A methionine, greasy and flexible, sits between charged neighbours on a helix of the target, a response regulator receiver domain-containing protein from Bacteroidota. An antibody Fv was modelled against this site and edited, each mutant being compared with the best so far, the working design. All structures and binding effects here are predictions, not experimental findings.

Target: MLYHNILLIDDDEDDLEIFQAALQSVTSSVECKTFVKASEALLKLTSKTLIPDLIFLDLNMPVISGQEFLMTIKKDEFLRDIPVIVFSTSSSSRTAEEARNLGAHAFVTKPDNFEDFKRILKSYLGLS

Starting Fv, numbered sequentially along each chain: VH: EVKLEESGGGLVQPGGSMKLSCAASGFTFSEYFMNWVRQSPEKGLEWVAEIIQFDDSSAIYYAESVKERFTILRDDSKSSVYLQMNSLRAEDTGIYYCSRLDFDPDSDQFGGMDVWGAGTTVTVSS VL: DIQMTQSPTSLSASVGETVTITCRTSENIYNSLTWYQQKQGKSPQVLVYNANNLEDGVPSRFSGSGSGTQYSLKINSLQPEDFGTYYCQHLSLILLTFGGGTKLEIK

In silico complex, binder last:
Amino acid sequence: MLYHNILLIDDDEDDLEIFQAALQSVTSSVECKTFVKASEALLKLTSKTLIPDLIFLDLNMPVISGQEFLMTIKKDEFLRDIPVIVFSTSSSSRTAEEARNLGAHAFVTKPDNFEDFKRILKSYLGLS
Amino acid sequence: EVKLEESGGGLVQPGGSMKLSCAASGFTFSEYFMNWVRQSPEKGLEWVAEIIQFDDSSAIYYAESVKERFTILRDDSKSSVYLQMNSLRAEDTGIYYCSRLDFDPDSDQFGGMDVWGAGTTVTVSS
Amino acid sequence: DIQMTQSPTSLSASVGETVTITCRTSENIYNSLTWYQQKQGKSPQVLVYNANNLEDGVPSRFSGSGSGTQYSLKINSLQPEDFGTYYCQHLSLILLTFGGGTKLEIK
């Protein structure tokens, strides 16, 4: 198992619920911590009270955007090595390029159905 | 009255050490992020260090220019923040301000550094 | 490390003029920018937060604008009490870098 502790940051509680349901349906061995507020996630990451091995990140968040979050953690000597997968409703190539330039490992457009959600999670988590 | 008061500045030789203190009053100190900011004619305002308390978590950040030489400390029981400065250099000369960061964790809103002390002067001179 | 470049370094203007002070950043800072005014012998005071939000009690002749890597502070109808030094700051949870400052002198 490549990843054991993942973090999901998304201000949309419905998207959090869908992600968690899809994750639970494809694996029982990965722990997922969720945050609706980017600031709370940043505080726990920087104080090292939370040490994930993979982050899923929404870009469109109020006040502290996903781009600002990504810029912040990639400047930190200890956090910059954690892979970040941007999981966004946007399919814009400009948005994807910006995320990559900020250091994202991948950019994924959120699917519009549950079966595609599960398929994408299996792919990125290395599950069969 | 919301107030911050710095003390502990003075003259020190290069390579020396000094500890600054900042006493807070008029607000719930444990709920705020505290910062040290210095000012010199050459550089203007320069952020130095931040100490954060948030729920049961805490975090400390330093400017690269002072990292590994300076230590920020807070004592909530005394409503105080401190700056221990070691291996001082001429470029550390300036007025050192203590400041409070206005951050609302419920809205993630920054209102800036809204309360500052009058500053304490540190002179590093051979 | 994000660099904050303020311009001009100093400027002189007459009462009643409109002036603009600029802050350029080495990277997009997503509007996490704060403007301060520091009068001689005083501590800084917040003017504008989040690039374009005017602090309570600040006169409406002050305004902030910009996005991306370029931000501006505009002072309409300059008053004698507006002289001093103005600073921009990239201000986020853990990123707190100041610009070099702009000294404004009134003729």

That methionine, Met71, lay against light Ile2 and Tyr30, while the heavy chain's third binding loop, CDR-H3, met the target's Lys37 and Ser39.

The first mutant had aspartate in place of heavy Ser57 and proline in place of light Leu93, which on this prediction would weaken binding. The serine had rested on target Ser47, the leucine on target Leu42 and Leu43. No reliable pose emerged, so lost hydrophobic packing was only a suspect.

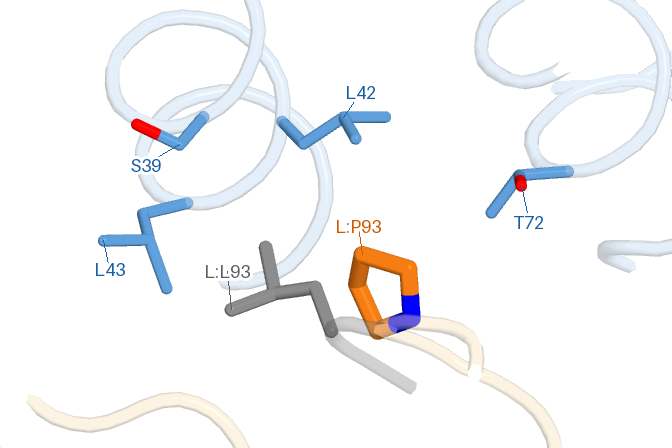
Proline in place of light Leu93 near target Leu42 and Leu43, with the old side chain gray, the new orange and the target blue. The close-ups each come from a single predicted structure, whose polar contacts are dashed; the text counts only contacts that most of the models share.

Serine in place of heavy Ile52, with arginine in place of light Glu27, was expected to weaken the complex. The originals had grazed target Leu43 and Lys75, respectively. Arginine could repel that lysine, but the mutant could not be placed with confidence.

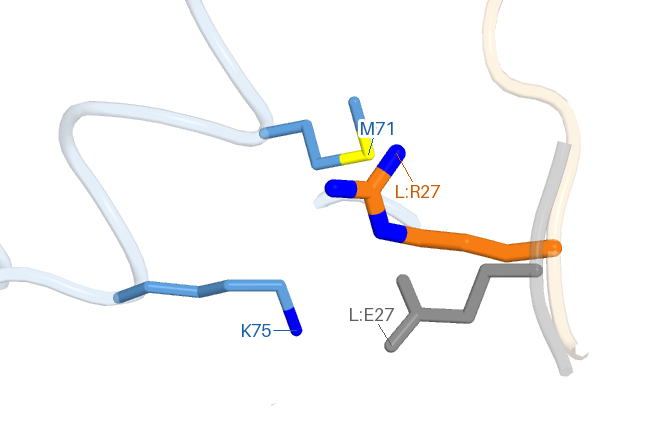
Arginine in place of light Glu27, overlaid on the earlier pose near target Met71 and Lys75.

For phenylalanine in place of heavy Ser107 and leucine in place of light His90, the predicted binding verdict was steady, and neither was kept. The ring only brushed target Val63, as the serine had, and the leucine lost a faint touch on target Met71. Both positions seemed peripheral.

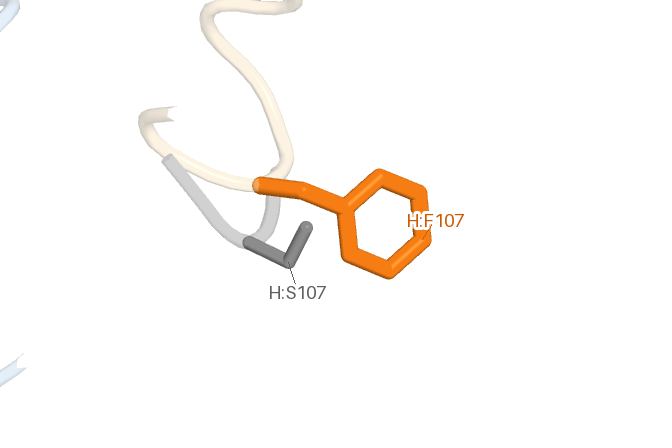
Phenylalanine in place of heavy Ser107, with no target residue close enough to draw.

Tyrosine in place of heavy Gly111 was likely beneficial for predicted binding, and entered the working design. Neither residue held a steady target contact, but heavy Asp108 gained hydrogen bonds to the backbone of target Ala38 and Ser39. Replacing a flexible glycine may have settled CDR-H3.

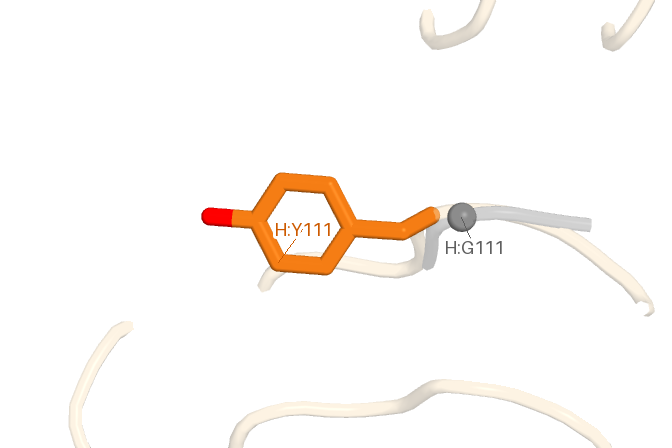
Tyrosine in place of heavy Gly111, with no target residue close enough to draw.

Next came leucine in place of heavy Phe54 and aspartate in place of heavy Pro105, which tended to worsen modelled binding. The smaller leucine kept target Leu43 but lost Ser47. The aspartate made a backbone hydrogen bond to target Lys37, which proline had only skimmed, yet heavy Asp108 lost packing and heavy Asp55 lost its salt bridge to target Lys44.

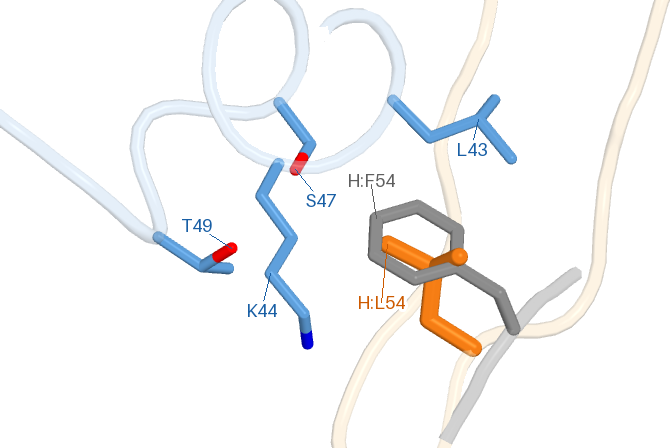
Leucine in place of heavy Phe54, near target Leu43, Lys44 and Ser47.

Aspartate in place of heavy Ser57, now with tyrosine in place of light Glu27, would by prediction make binding far weaker. The aspartate, whose predecessor had grazed target Thr49, took over Lys44 from heavy Asp55. The tyrosine traded a salt bridge with target Lys75 for packing on Glu68 and Met71. The pose shifted and heavy Asp108 lost its bonds to the target backbone, a loss the new contacts apparently could not repay.

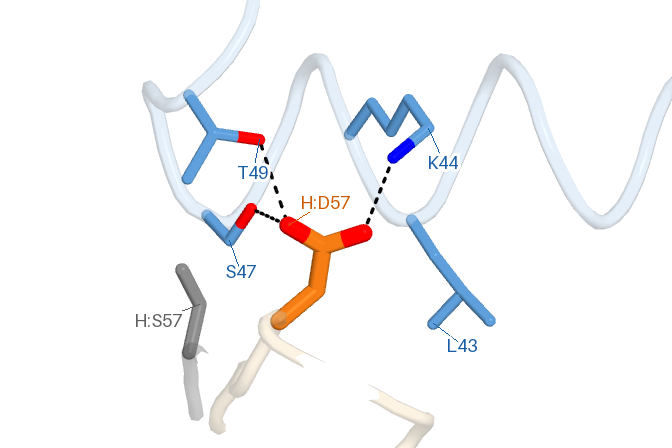
Aspartate in place of heavy Ser57, near target Lys44, Ser47 and Thr49.

Alanine in place of light Ile94 and isoleucine in place of light Leu95 were expected to leave the complex about as stable, and were not kept. Alanine still reached target Thr72, while position 95 went from brushing target Met71 to lying against Glu68. The pose moved, and gains and losses elsewhere seemed to cancel.

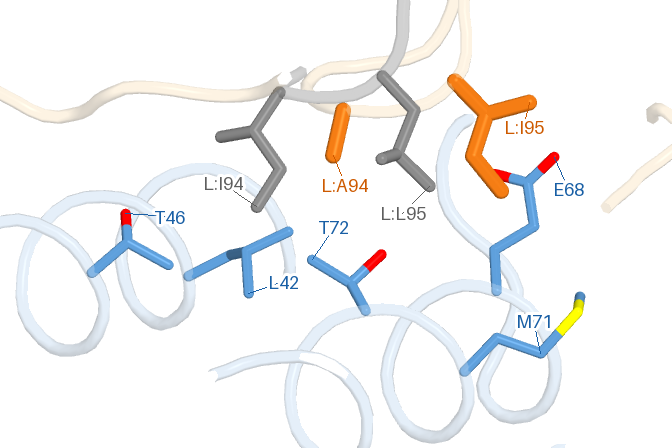
Alanine in place of light Ile94 and isoleucine in place of light Leu95, near target Glu68, Met71 and Thr72.

With aspartate in place of heavy Glu31 and tyrosine in place of heavy Ser58, predicted binding improved, and both were carried forward. Position 31 had no steady target contact before or after, and position 58 still only skimmed target Ser47. The contacts did not explain the gain.

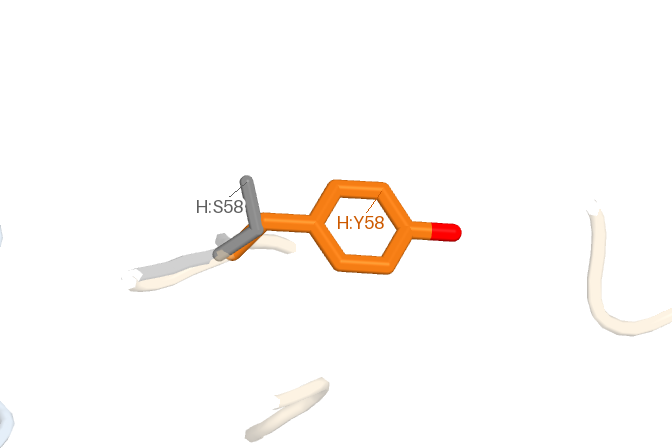
Tyrosine in place of heavy Ser58, with no target residue close enough to draw.

Leucine in place of heavy Phe54, this time with phenylalanine in place of light Tyr30, was likely detrimental to modelled binding. Leucine held target Leu43 but gave up Lys44 and Ser47. The light-chain ring stayed on target Gln67, Glu68 and Met71 but, lacking a hydroxyl, lost its hydrogen bond to Glu98. Heavy Asp108 also let go of the target backbone.

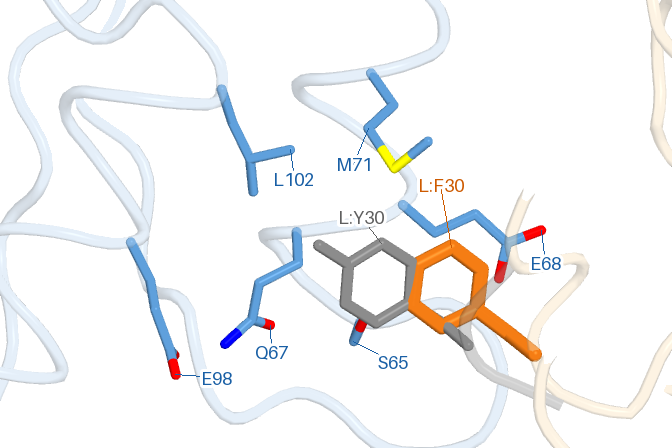
Phenylalanine in place of light Tyr30, near target Gln67, Glu68, Met71 and Glu98.

Valine in place of heavy Ile52, paired with the same phenylalanine in place of light Tyr30, tended to improve computed binding, and both joined the working design. Valine kept the contact with target Leu43. The ring again lost target Glu98 but now reached Leu102, a fitting hydrophobic partner. Neither edit could take sole credit, though the result pointed to heavy Leu54 as the previous mutant's liability.

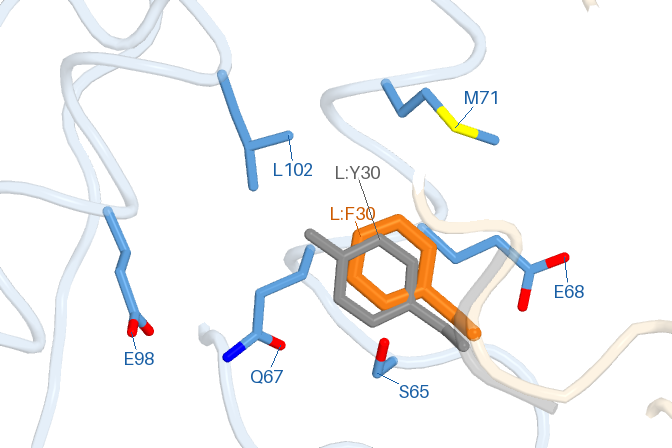
Phenylalanine in place of light Tyr30, near target Met71, Glu98 and Leu102.

On prediction, tyrosine in place of heavy Phe103 would make binding far weaker. Either ring lay against target Ser39, but heavy Asp108 lost packing on Ser39 and Ile64, and the backbone hydrogen bond to target Lys37 passed from heavy Asp106 to Pro105. The added hydroxyl may have pushed CDR-H3 out of its fit.

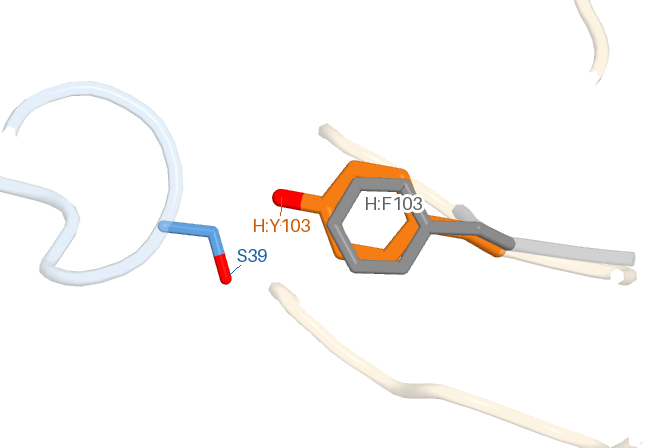
Tyrosine in place of heavy Phe103, beside target Ser39.

Alanine in place of heavy Ser107 and histidine in place of light Ser92 were expected to loosen the complex. Alanine grazed target Lys37 and Val63 as before, while histidine exchanged a faint touch on target Glu68 for packing on Thr72. Its bulk may have nudged the binder, since heavy Val52 came off target Leu43 and heavy Asp108 lost packing on Ser39.

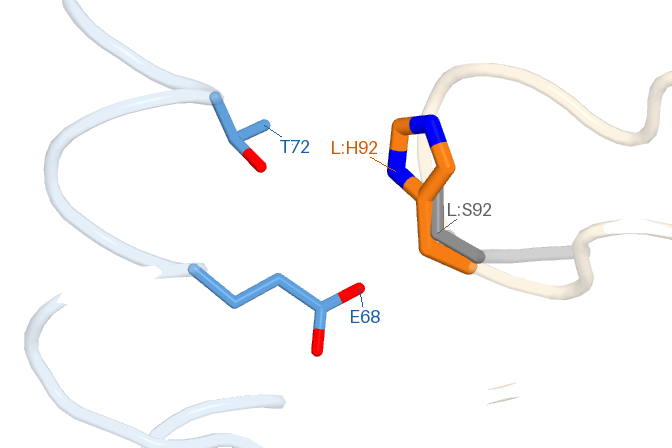
Histidine in place of light Ser92, near target Glu68 and Thr72.

For alanine in place of light Asn28 and aspartate in place of light Phe30, the predicted binding verdict was much worse. Alanine lost a marginal contact with target Met71. In a shifted pose, aspartate hydrogen-bonded to the backbone of target Val63, abandoning the ring's whole patch. A small carboxylate probably made a poor cover for a methionine and a leucine, especially beside target Glu68.

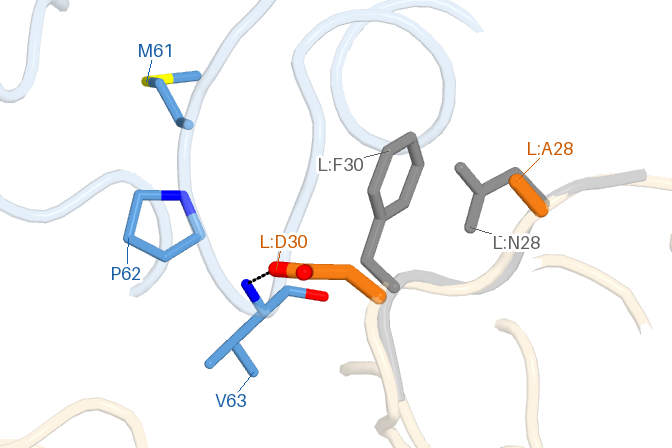
Aspartate in place of light Phe30 and alanine in place of light Asn28, near target Met61, Pro62 and Val63, with the old binder overlaid on the new pose.

Asparagine in place of heavy Phe110, with threonine in place of light Leu93, was likely very detrimental to predicted binding. The phenylalanine had only brushed target Ile64, whereas the leucine had covered target Leu42 and Leu43. No trustworthy pose remained, but both edits put a smaller, polar side chain near hydrophobic surface.

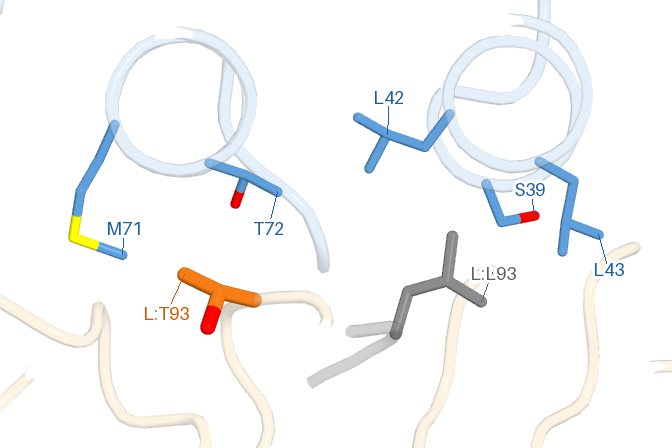
Threonine in place of light Leu93, overlaid on the earlier pose near target Leu42 and Leu43.

Tyrosine in place of heavy Asp108, with valine in place of light Ile29, tended to worsen modelled binding sharply. The isoleucine had scarcely reached target Glu68. The aspartate had nestled among target Lys37, Ser39, Val63 and Ile64, hydrogen-bonding to Ser39 and the backbone there. Carboxylates suit the free backbone amides at the start of a helix, so this was the likelier loss, though no dependable pose confirmed it.

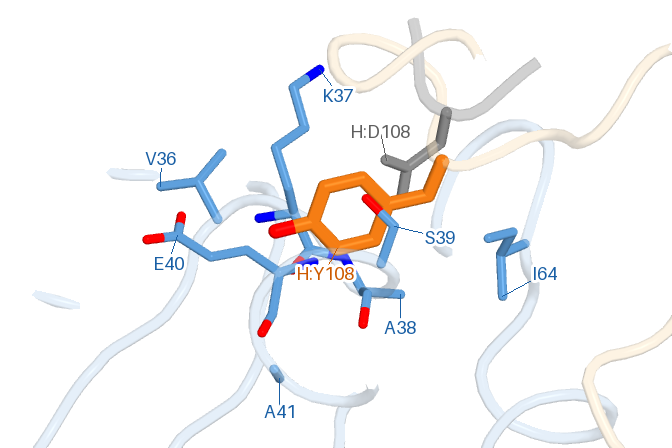
Tyrosine in place of heavy Asp108, overlaid on the earlier pose near target Lys37, Ala38, Ser39 and Ile64.

Proline in place of light Leu95 would, on this prediction, make binding far weaker. Leucine had only grazed target Met71 and Lys75, yet proline made no steady contact and the binder took a different pose. Its rigid backbone may have reshaped the loop carrying light Leu93 and Ile94.

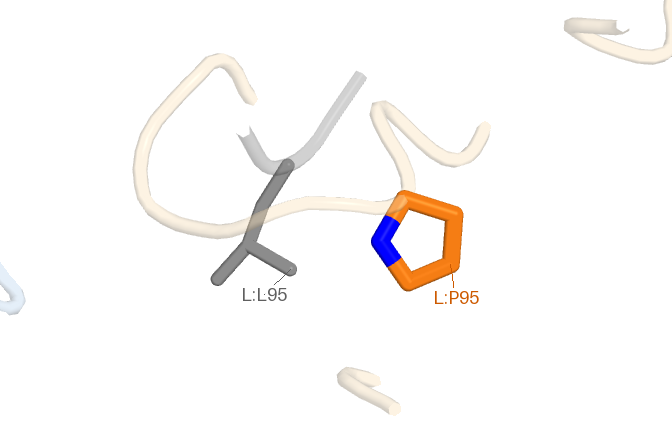
Proline in place of light Leu95, with the old binder overlaid on the new pose and no target residue close enough to draw.

The best design overall carried heavy Asp31, Val52, Tyr58 and Tyr111 with light Phe30. It was predicted to bind far better than the start, with moderate confidence in the interface.

Final Fv: VH: EVKLEESGGGLVQPGGSMKLSCAASGFTFSDYFMNWVRQSPEKGLEWVAEIVQFDDSYAIYYAESVKERFTILRDDSKSSVYLQMNSLRAEDTGIYYCSRLDFDPDSDQFYGMDVWGAGTTVTVSS VL: DIQMTQSPTSLSASVGETVTITCRTSENIFNSLTWYQQKQGKSPQVLVYNANNLEDGVPSRFSGSGSGTQYSLKINSLQPEDFGTYYCQHLSLILLTFGGGTKLEIK

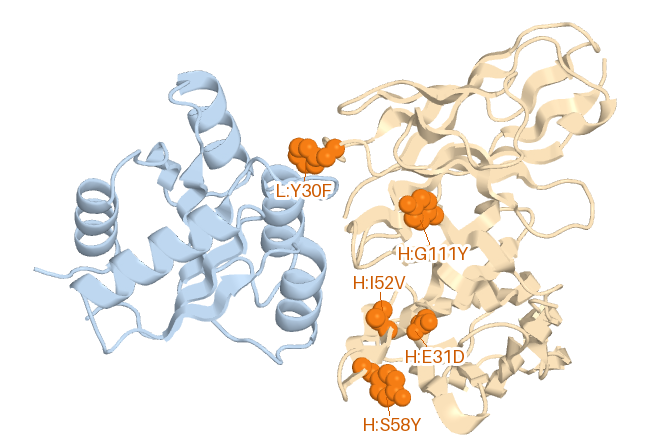
The final complex, target pale blue and binder pale orange, with side chains that differ from the start as orange spheres.

Against this target, the predictions favored a small carboxylate at heavy 108 for the backbone of target Ala38 and Ser39, supported by phenylalanine at heavy 103 and tyrosine at heavy 111. They favored an aromatic ring at light 30 over target Met71, leucine at light 93 and a branched hydrophobe at heavy 52 against the target's Leu42 and Leu43 patch, and phenylalanine at heavy 54. Acids at heavy 55 and light 27 answered target Lys44 and Lys75.

The predictions argued against a hydroxyl on heavy Phe103 and proline at light 95. Less certainly, since these edits came in pairs, they disfavored aspartate at heavy 57 or light 30, bulk at heavy 108, and shrinking heavy Phe54 or light Leu93.